The target, a DUF503 domain-containing protein from a Gemmatimonadota bacterium: MGAIVGVRVFDIHIEGAQSLKEKRYVLRSVKDRIANRFNVSVAEVGHLDKWQRCEIAVATVSRERVRVERALDAVRSLLDGEPGLRVIETSTDIF

The starting design, a 92-residue minibinder: SDEKEERKKLLAEAKRSRFGTFLFRLFGDSKSTAIDIAAMVYKQLKRLKFFDEFFGSDDDDDDDDFFDEEDEEILKLLLEYLEQLIIFFLSQ

Predicted starting complex, target first:
Amino acid sequence: MGAIVGVRVFDIHIEGAQSLKEKRYVLRSVKDRIANRFNVSVAEVGHLDKWQRCEIAVATVSRERVRVERALDAVRSLLDGEPGLRVIETSTDIF
Amino acid sequence: SDEKEERKKLLAEAKRSRFGTFLFRLFGDSKSTAIDIAAMVYKQLKRLKFFDEFFGSDDDDDDDDFFDEEDEEILKLLLEYLEQLIIFFLSQ
């Protein structure tokens, strides 16, 4: 019993970004929508100095493993539908 | 001094957990990543605890059983573990 912790890190290509400012604009919108639509926390954790690449970590906690998995999958679906973003790779850990 | 010893014990226990081991591995690669993820999980645990306290009595009987006394103590311990991990990471 207790809490189930899920963490997924998404390695993402950002098409067309020509500056860190442009990248931050795109990512702020996506991160805000993720945080507002799902019971998750989200932060950029890698490739902070690159214009067309980022690592986004998403974390959620629930008593039910299936709810953790659903939330992480829902975030993946949102990212897959975002124009100009392409998920390159993910790393998933559930505790 | 008793508080210091208790904090050391909590940190040692947190390090041995699967999540603690994961965070220490991340810390070796990136201190900021480990702190960010620990803080994100801490926030989510607080949200889960707050939801139980705030809504558990309003809806119905559903979730006094969801976080009974043992569950509440475990959740408190998990929050304390994460707090100690974050403090440790920030001190490095």

The site lies mostly on the target's strands. Binder helix 2 crosses target V5, V7, S41, A57, A59 and V61, helix 1 meets target D93 to F95, and a loop and helix 3 reach target R63 and M1. Residues below are the binder's unless marked as the target's. All structures and outcomes are computational predictions, with nothing measured experimentally. Each trial modifies the working design, the best so far, and is compared with it.

## Trial 1

Problem: Should D36F with K43T be considered a gain-of-binding variant?

Solution: No, predicted binding falls sharply. On helix 2, F36 rests against target V45, which aspartate only grazed, while T43, like lysine, skims target S41. Contacts with target S62 and R63 disappear elsewhere, perhaps outweighing the new packing.

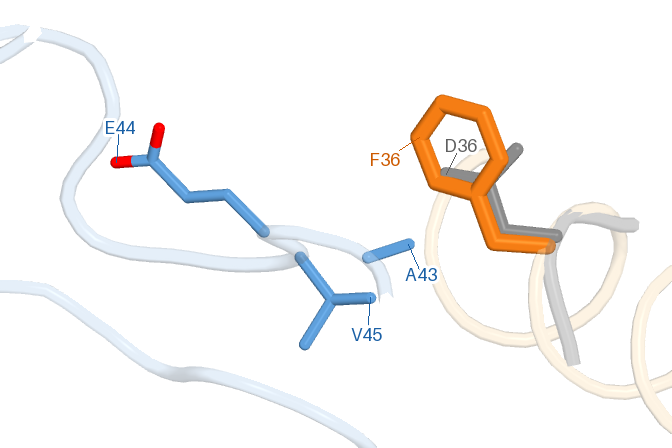
D36F, with the old side chain gray, the new orange, and target A43, E44 and V45 blue. Dashes in these pictures mark polar contacts in a single prediction; the description keeps to bonds found in a majority of the models.

## Trial 2

Problem: Is binding better after F22Y and T33A, or not?

Solution: Better, as modelled, and both replacements are kept. Y22 on helix 1 preserves the ring's packing against target D93 and F95. A33 on helix 2 gives up a hydrogen bond to target V45's backbone, while M40 gains contact with target A43. These changes do not clearly explain the improvement.

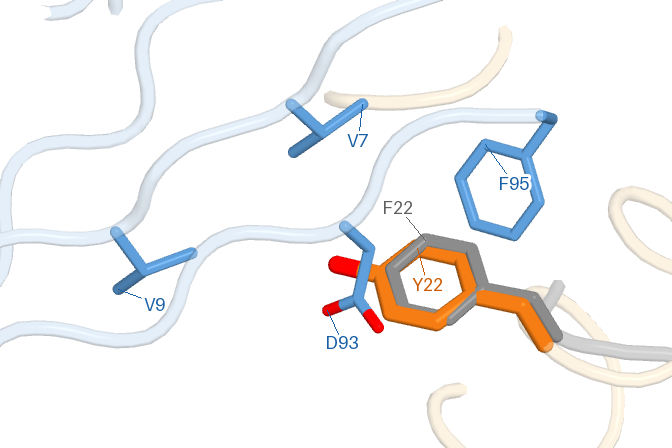
F22Y beside target V7, V9, D93 and F95.

## Trial 3

Problem: Do M40S and L75Q strengthen or weaken the complex?

Solution: They are predicted to weaken it greatly. Methionine on helix 2 covered target S41 to A43, A57 and A59, whereas serine just hydrogen-bonds to target S41. Q75 on helix 3 loses a faint contact with target R63. Uncovering the largely nonpolar patch is the likelier cost.

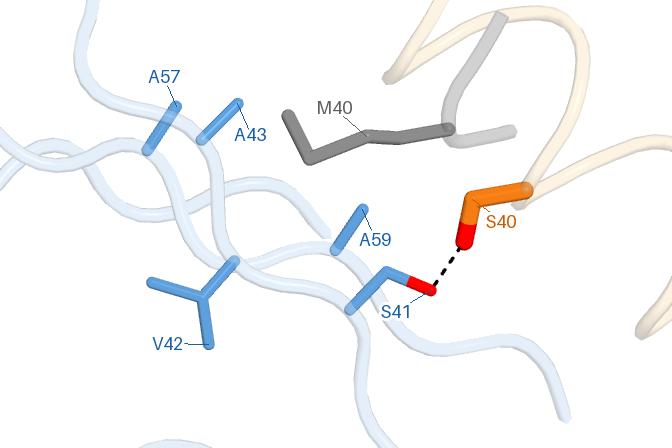
M40S beside target S41, A43, A57 and A59.

## Trial 4

Problem: Would R18I and R47P leave the design binding any differently?

Solution: Yes, far more weakly in the prediction. I18 still meets target F95 but loses arginine's hydrogen bond to target I94's backbone. P47 loses contact with target N39 and, lacking an amide hydrogen, may disrupt helix 2.

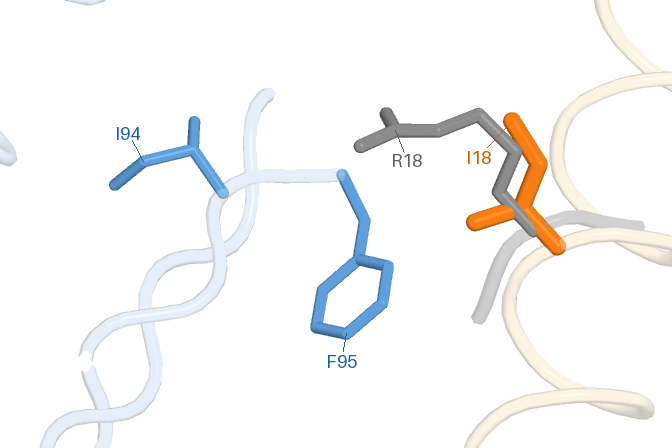
R18I beside target I94 and F95.

## Trial 5

Problem: In which direction, if any, do Y22H and L45I move binding?

Solution: Steeply downward, as computed. H22 retains target F95 but no longer reaches target D93. I45 meets target V61 as leucine did, though its branching near the backbone may suit helix 2 less well. Either replacement could be responsible.

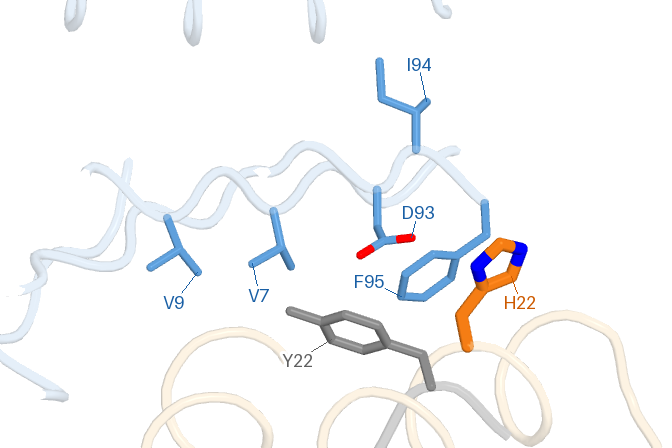
Y22H beside target D93, I94 and F95.

## Trial 6

Problem: Does L48F with D71S count as a gain-of-binding variant?

Solution: No, predicted binding is about the same. On helix 2, leucine met target R63, and the larger ring adds target G2, A3, V61 and S62. S71 on helix 3 loses target M1. The effects may cancel, or both may be small.

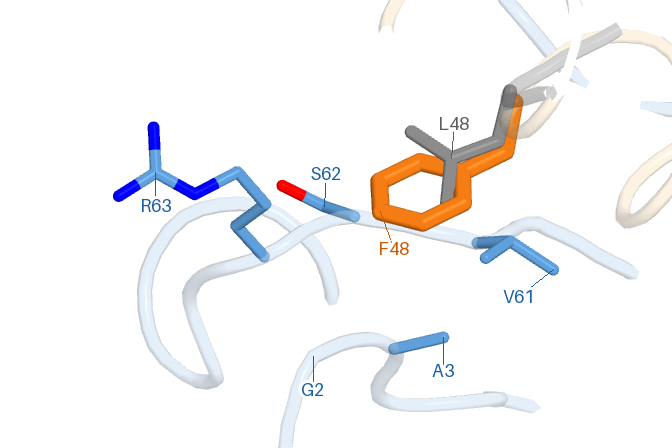
L48F beside target G2, A3 and V61 to R63.

## Trial 7

Problem: Is binding better after F51E and I86M?

Solution: Not better; it is essentially unchanged in the model. Neither position, on helices 2 and 3 respectively, holds a lasting target contact before or after. D71 regains a salt bridge to target R63 without evident benefit, and the working design stands.

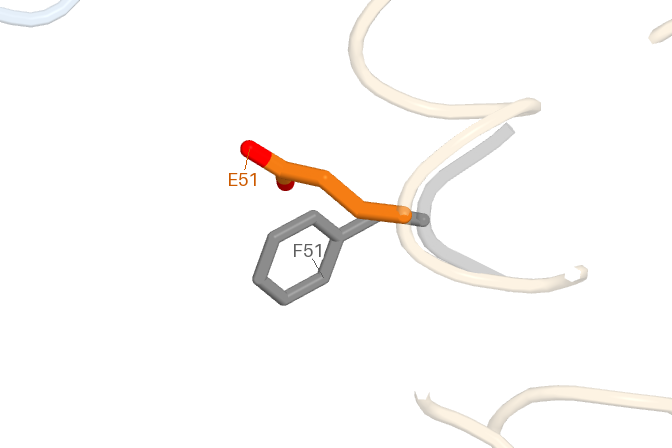
F51E, with no target residue near enough to draw.

## Trial 8

Problem: Do Y22A and Q44H strengthen or weaken the complex?

Solution: They weaken the predicted complex severely, leaving no reliable binding arrangement. Alanine removes the ring that met target D93 and F95. Q44, on helix 2, lay against target V40, T60 and V61 and hydrogen-bonded to target S41, a fit that histidine may not reproduce.

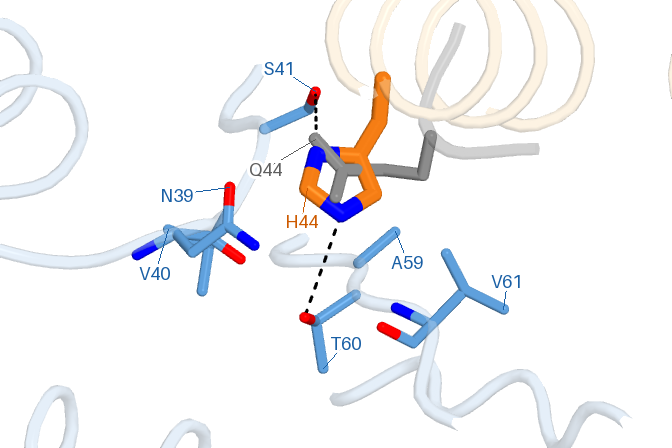
Q44H beside target V40, S41, T60 and V61.

## Trial 9

Problem: Would F19I and M40I make the design bind any differently?

Solution: Yes, more strongly by prediction, and both join the working design. I19 on helix 1 keeps phenylalanine's contact with target F95. I40 covers methionine's patch plus target V58. A stiffer nonpolar side chain may fit these strands better, though neither replacement is tested alone.

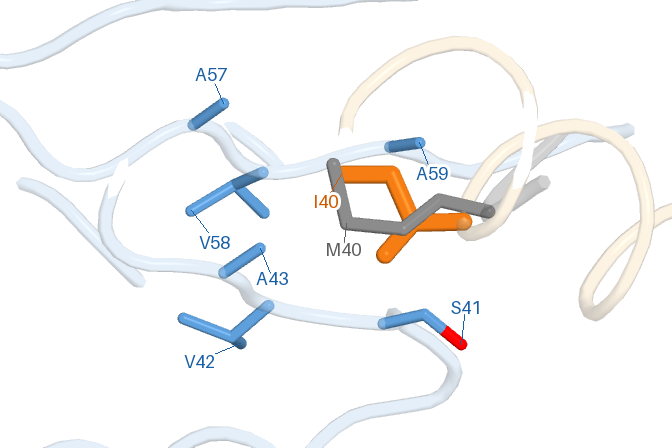
M40I beside target S41 to A43 and A57 to A59.

## Trial 10

Problem: Which way, if at all, does binding shift with Y22M and F67Y?

Solution: Downward: predicted binding deteriorates greatly, and the binder's placement becomes uncertain. Methionine removes the aromatic face beside target F95, while tyrosine adds a hydroxyl to the loop ring that met target R63. Losing Y22 is a plausible cause, given the earlier replacements there.

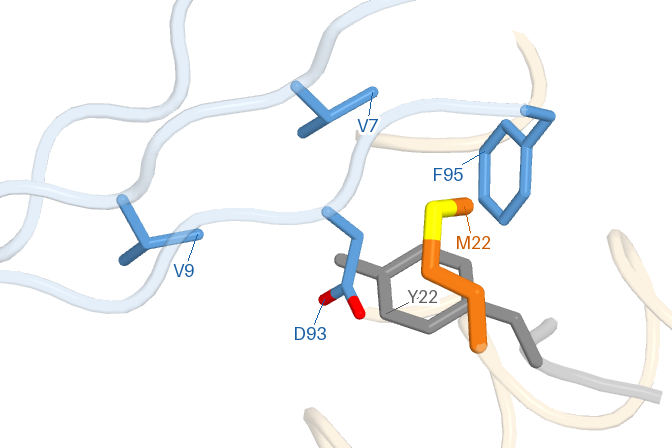
Y22M beside target V7, V9, D93 and F95.

## Trial 11

Problem: Should Q44I with F67D be considered a gain-of-binding variant?

Solution: No, it loses much of its predicted binding, and its contacts cannot be trusted. Isoleucine cannot supply glutamine's hydrogen bond to target S41. Aspartate might attract target R63, but sacrifices the ring that lay against it.

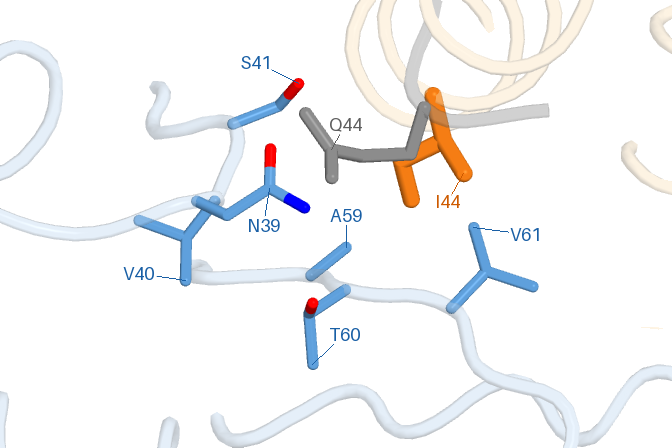
Q44I beside target V40, S41 and A59 to V61.

## Trial 12

Problem: Is binding better after Q44Y and D63N, or not?

Solution: It is predicted to be far worse, with no dependable docking. D63, in the loop, had no persistent target contact, so suspicion falls on tyrosine, which may be too bulky for glutamine's place by target S41 and V61.

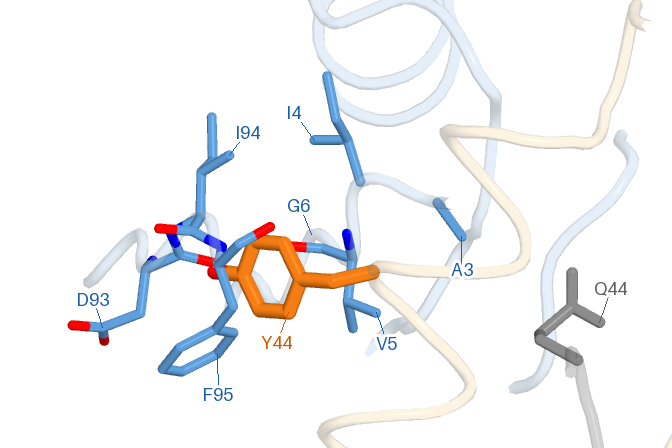
Q44Y, overlaid on the earlier design's pose, with target A3 to G6 and D93 to F95.

## Trial 13

Problem: Do Q44L and D64Q strengthen or weaken the complex?

Solution: They weaken it greatly in the model, which finds no convincing arrangement. Loop residue D64 had no regular target partner. Leucine is near glutamine's size but nonpolar, suggesting that position 44 needs the amide as well as the shape.

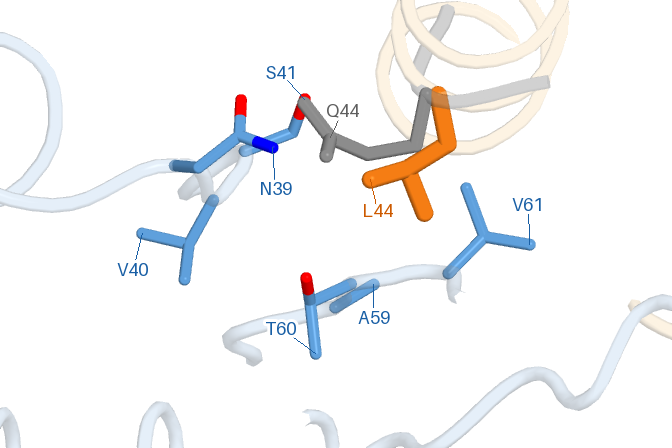
Q44L beside target V40, S41 and A59 to V61.

## Trial 14

Problem: Would L26K and D52L leave the design binding any differently?

Solution: Yes, it is expected to bind more strongly, and both are carried forward. Neither old residue engaged the target consistently. K26 on helix 1 now brushes target V9, and L52 on helix 2 leans on target R63, perhaps using arginine's nonpolar stem. Elsewhere, K15 gains a hydrogen bond to target A3's backbone and contact with target F95, which may also contribute.

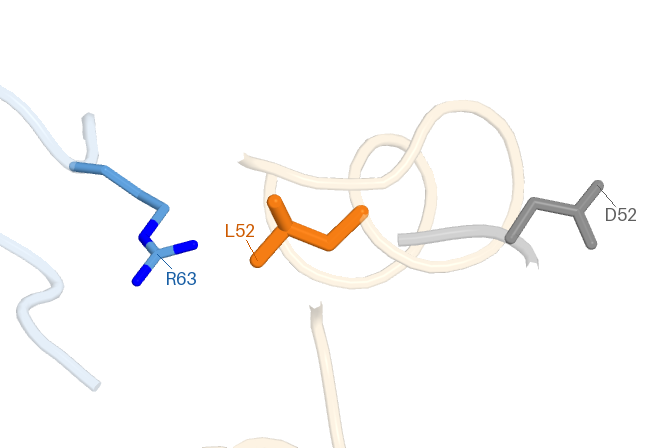
D52L beside target R63, with the old binder overlaid on the new pose.

## Trial 15

Problem: In which direction, if any, do K8T and D71T move binding?

Solution: Far downward in the prediction, with no trustworthy placement. K8 on helix 1 lacked a stable target contact and D71 only grazed target M1, so contacts do not explain the loss. Threonine's modest helix-forming tendency might.

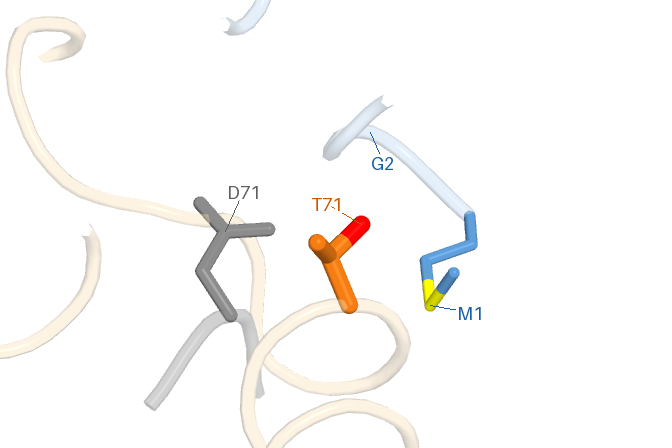
D71T beside target M1 and G2.

## Trial 16

Problem: Is K15A with L45A a gain-of-binding variant?

Solution: No, computed binding drops heavily. Alanine on helix 1 loses K15's hydrogen bonds to the backbone of target A3 and F95, along with its packing against the latter. A45 still touches target V61 but offers less nonpolar surface. Both losses may matter.

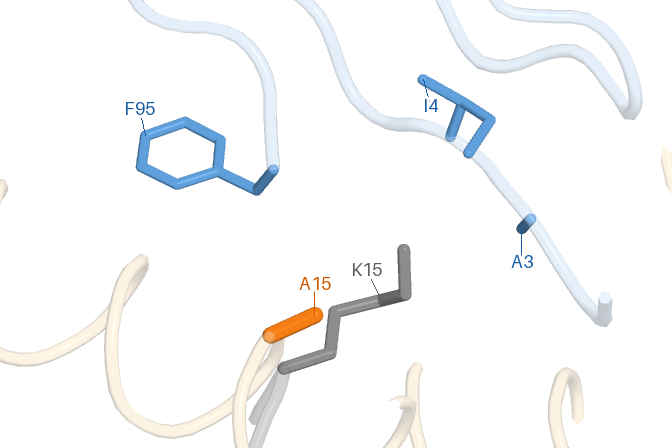
K15A beside target A3, I4 and F95.

## Trial 17

Problem: Is binding better after I37R and D59L?

Solution: No, it is modelled as much worse, and the new contacts are uncertain. I37 on helix 2 sat against target V7 and A57, a nonpolar surface probably ill suited to a long, charged side chain. Loop residue D59 had no lasting target contact.

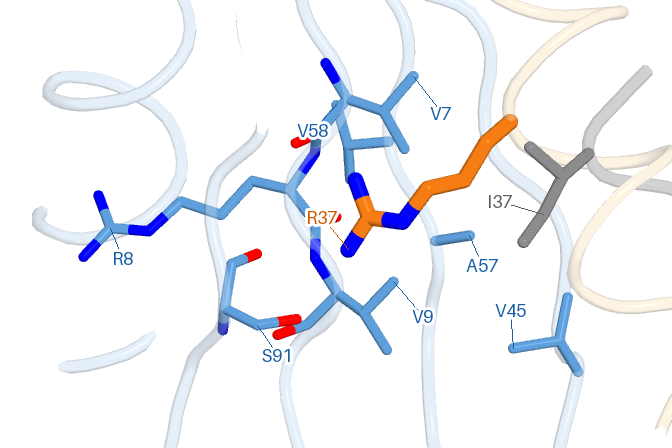
I37R, overlaid on the earlier design's pose, with target V7, V9, V45 and A57.

## Trial 18

Problem: Do A33G and L45F strengthen or weaken the complex?

Solution: They are predicted to weaken it greatly. F45 keeps target V61 and adds target V5, but I19 loses that same V5 and L48 loses target A3, suggesting crowding. G33 skims target V45 as alanine did, and may loosen helix 2.

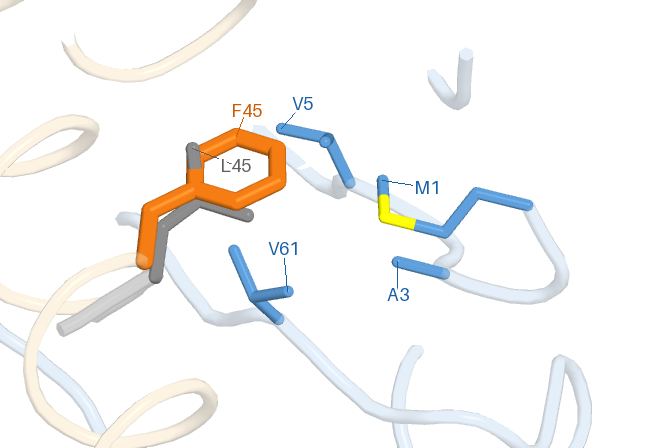
L45F beside target M1, A3, V5 and V61.

## Trial 19

Problem: Would K8R and K15M make the design bind any differently?

Solution: Yes, more weakly, as computed. R8 gains a glancing contact with target M1. M15 lies against target M1 and F95 but loses lysine's hydrogen bonds to the target backbone, which packing alone seemingly cannot replace.

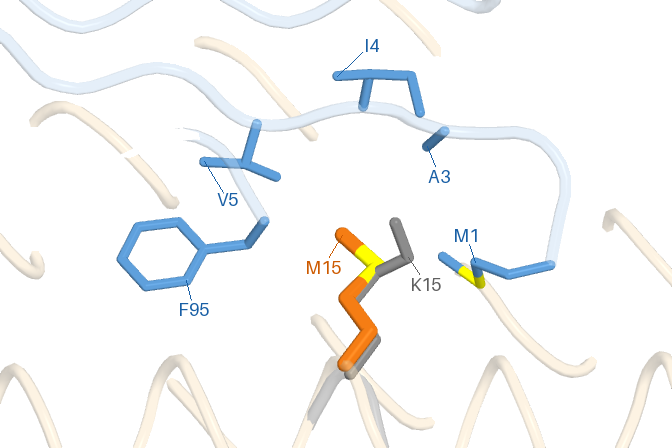
K15M beside target M1, A3 and F95.

## The resulting design

The best design comes from trial 14 and carries F19I, F22Y, L26K, T33A, M40I and D52L. It is predicted to bind far better than the start, with a confidently modelled interface.

Its sequence: SDEKEERKKLLAEAKRSRIGTYLFRKFGDSKSAAIDIAAIVYKQLKRLKFFLEFFGSDDDDDDDDFFDEEDEEILKLLLEYLEQLIIFFLSQ

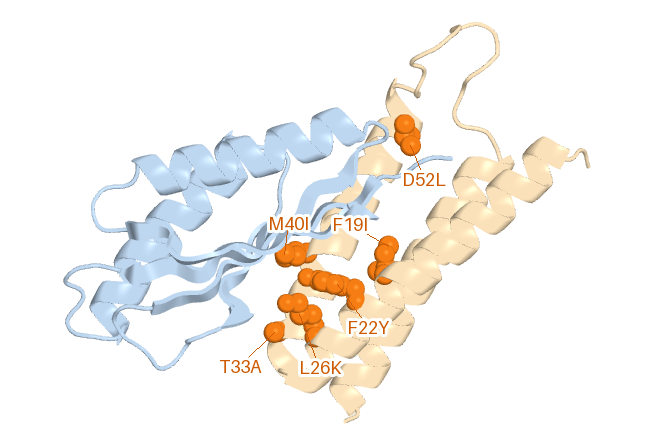
The final complex, with the target pale blue, the binder pale orange and side chains differing from the start as orange spheres.

## What this target wants

Because replacements come in pairs, preferences at single positions are inferences. On helix 2, the predictions favor medium-sized nonpolar residues over the target's strands (I37, I40, V41 and L45), with L48 and L52 against target R63. Among them they favor glutamine at 44, hydrogen-bonded to target S41.

On helix 1, they favor K15 and R18 bonding to the target backbone, with I19 and a six-membered aromatic ring at 22 against target F95.

They disfavor charge at 37, a small polar residue at 40, histidine or hydrophobic substitutes at 44, reshaping L45, and proline or glycine at the helix 2 positions tried.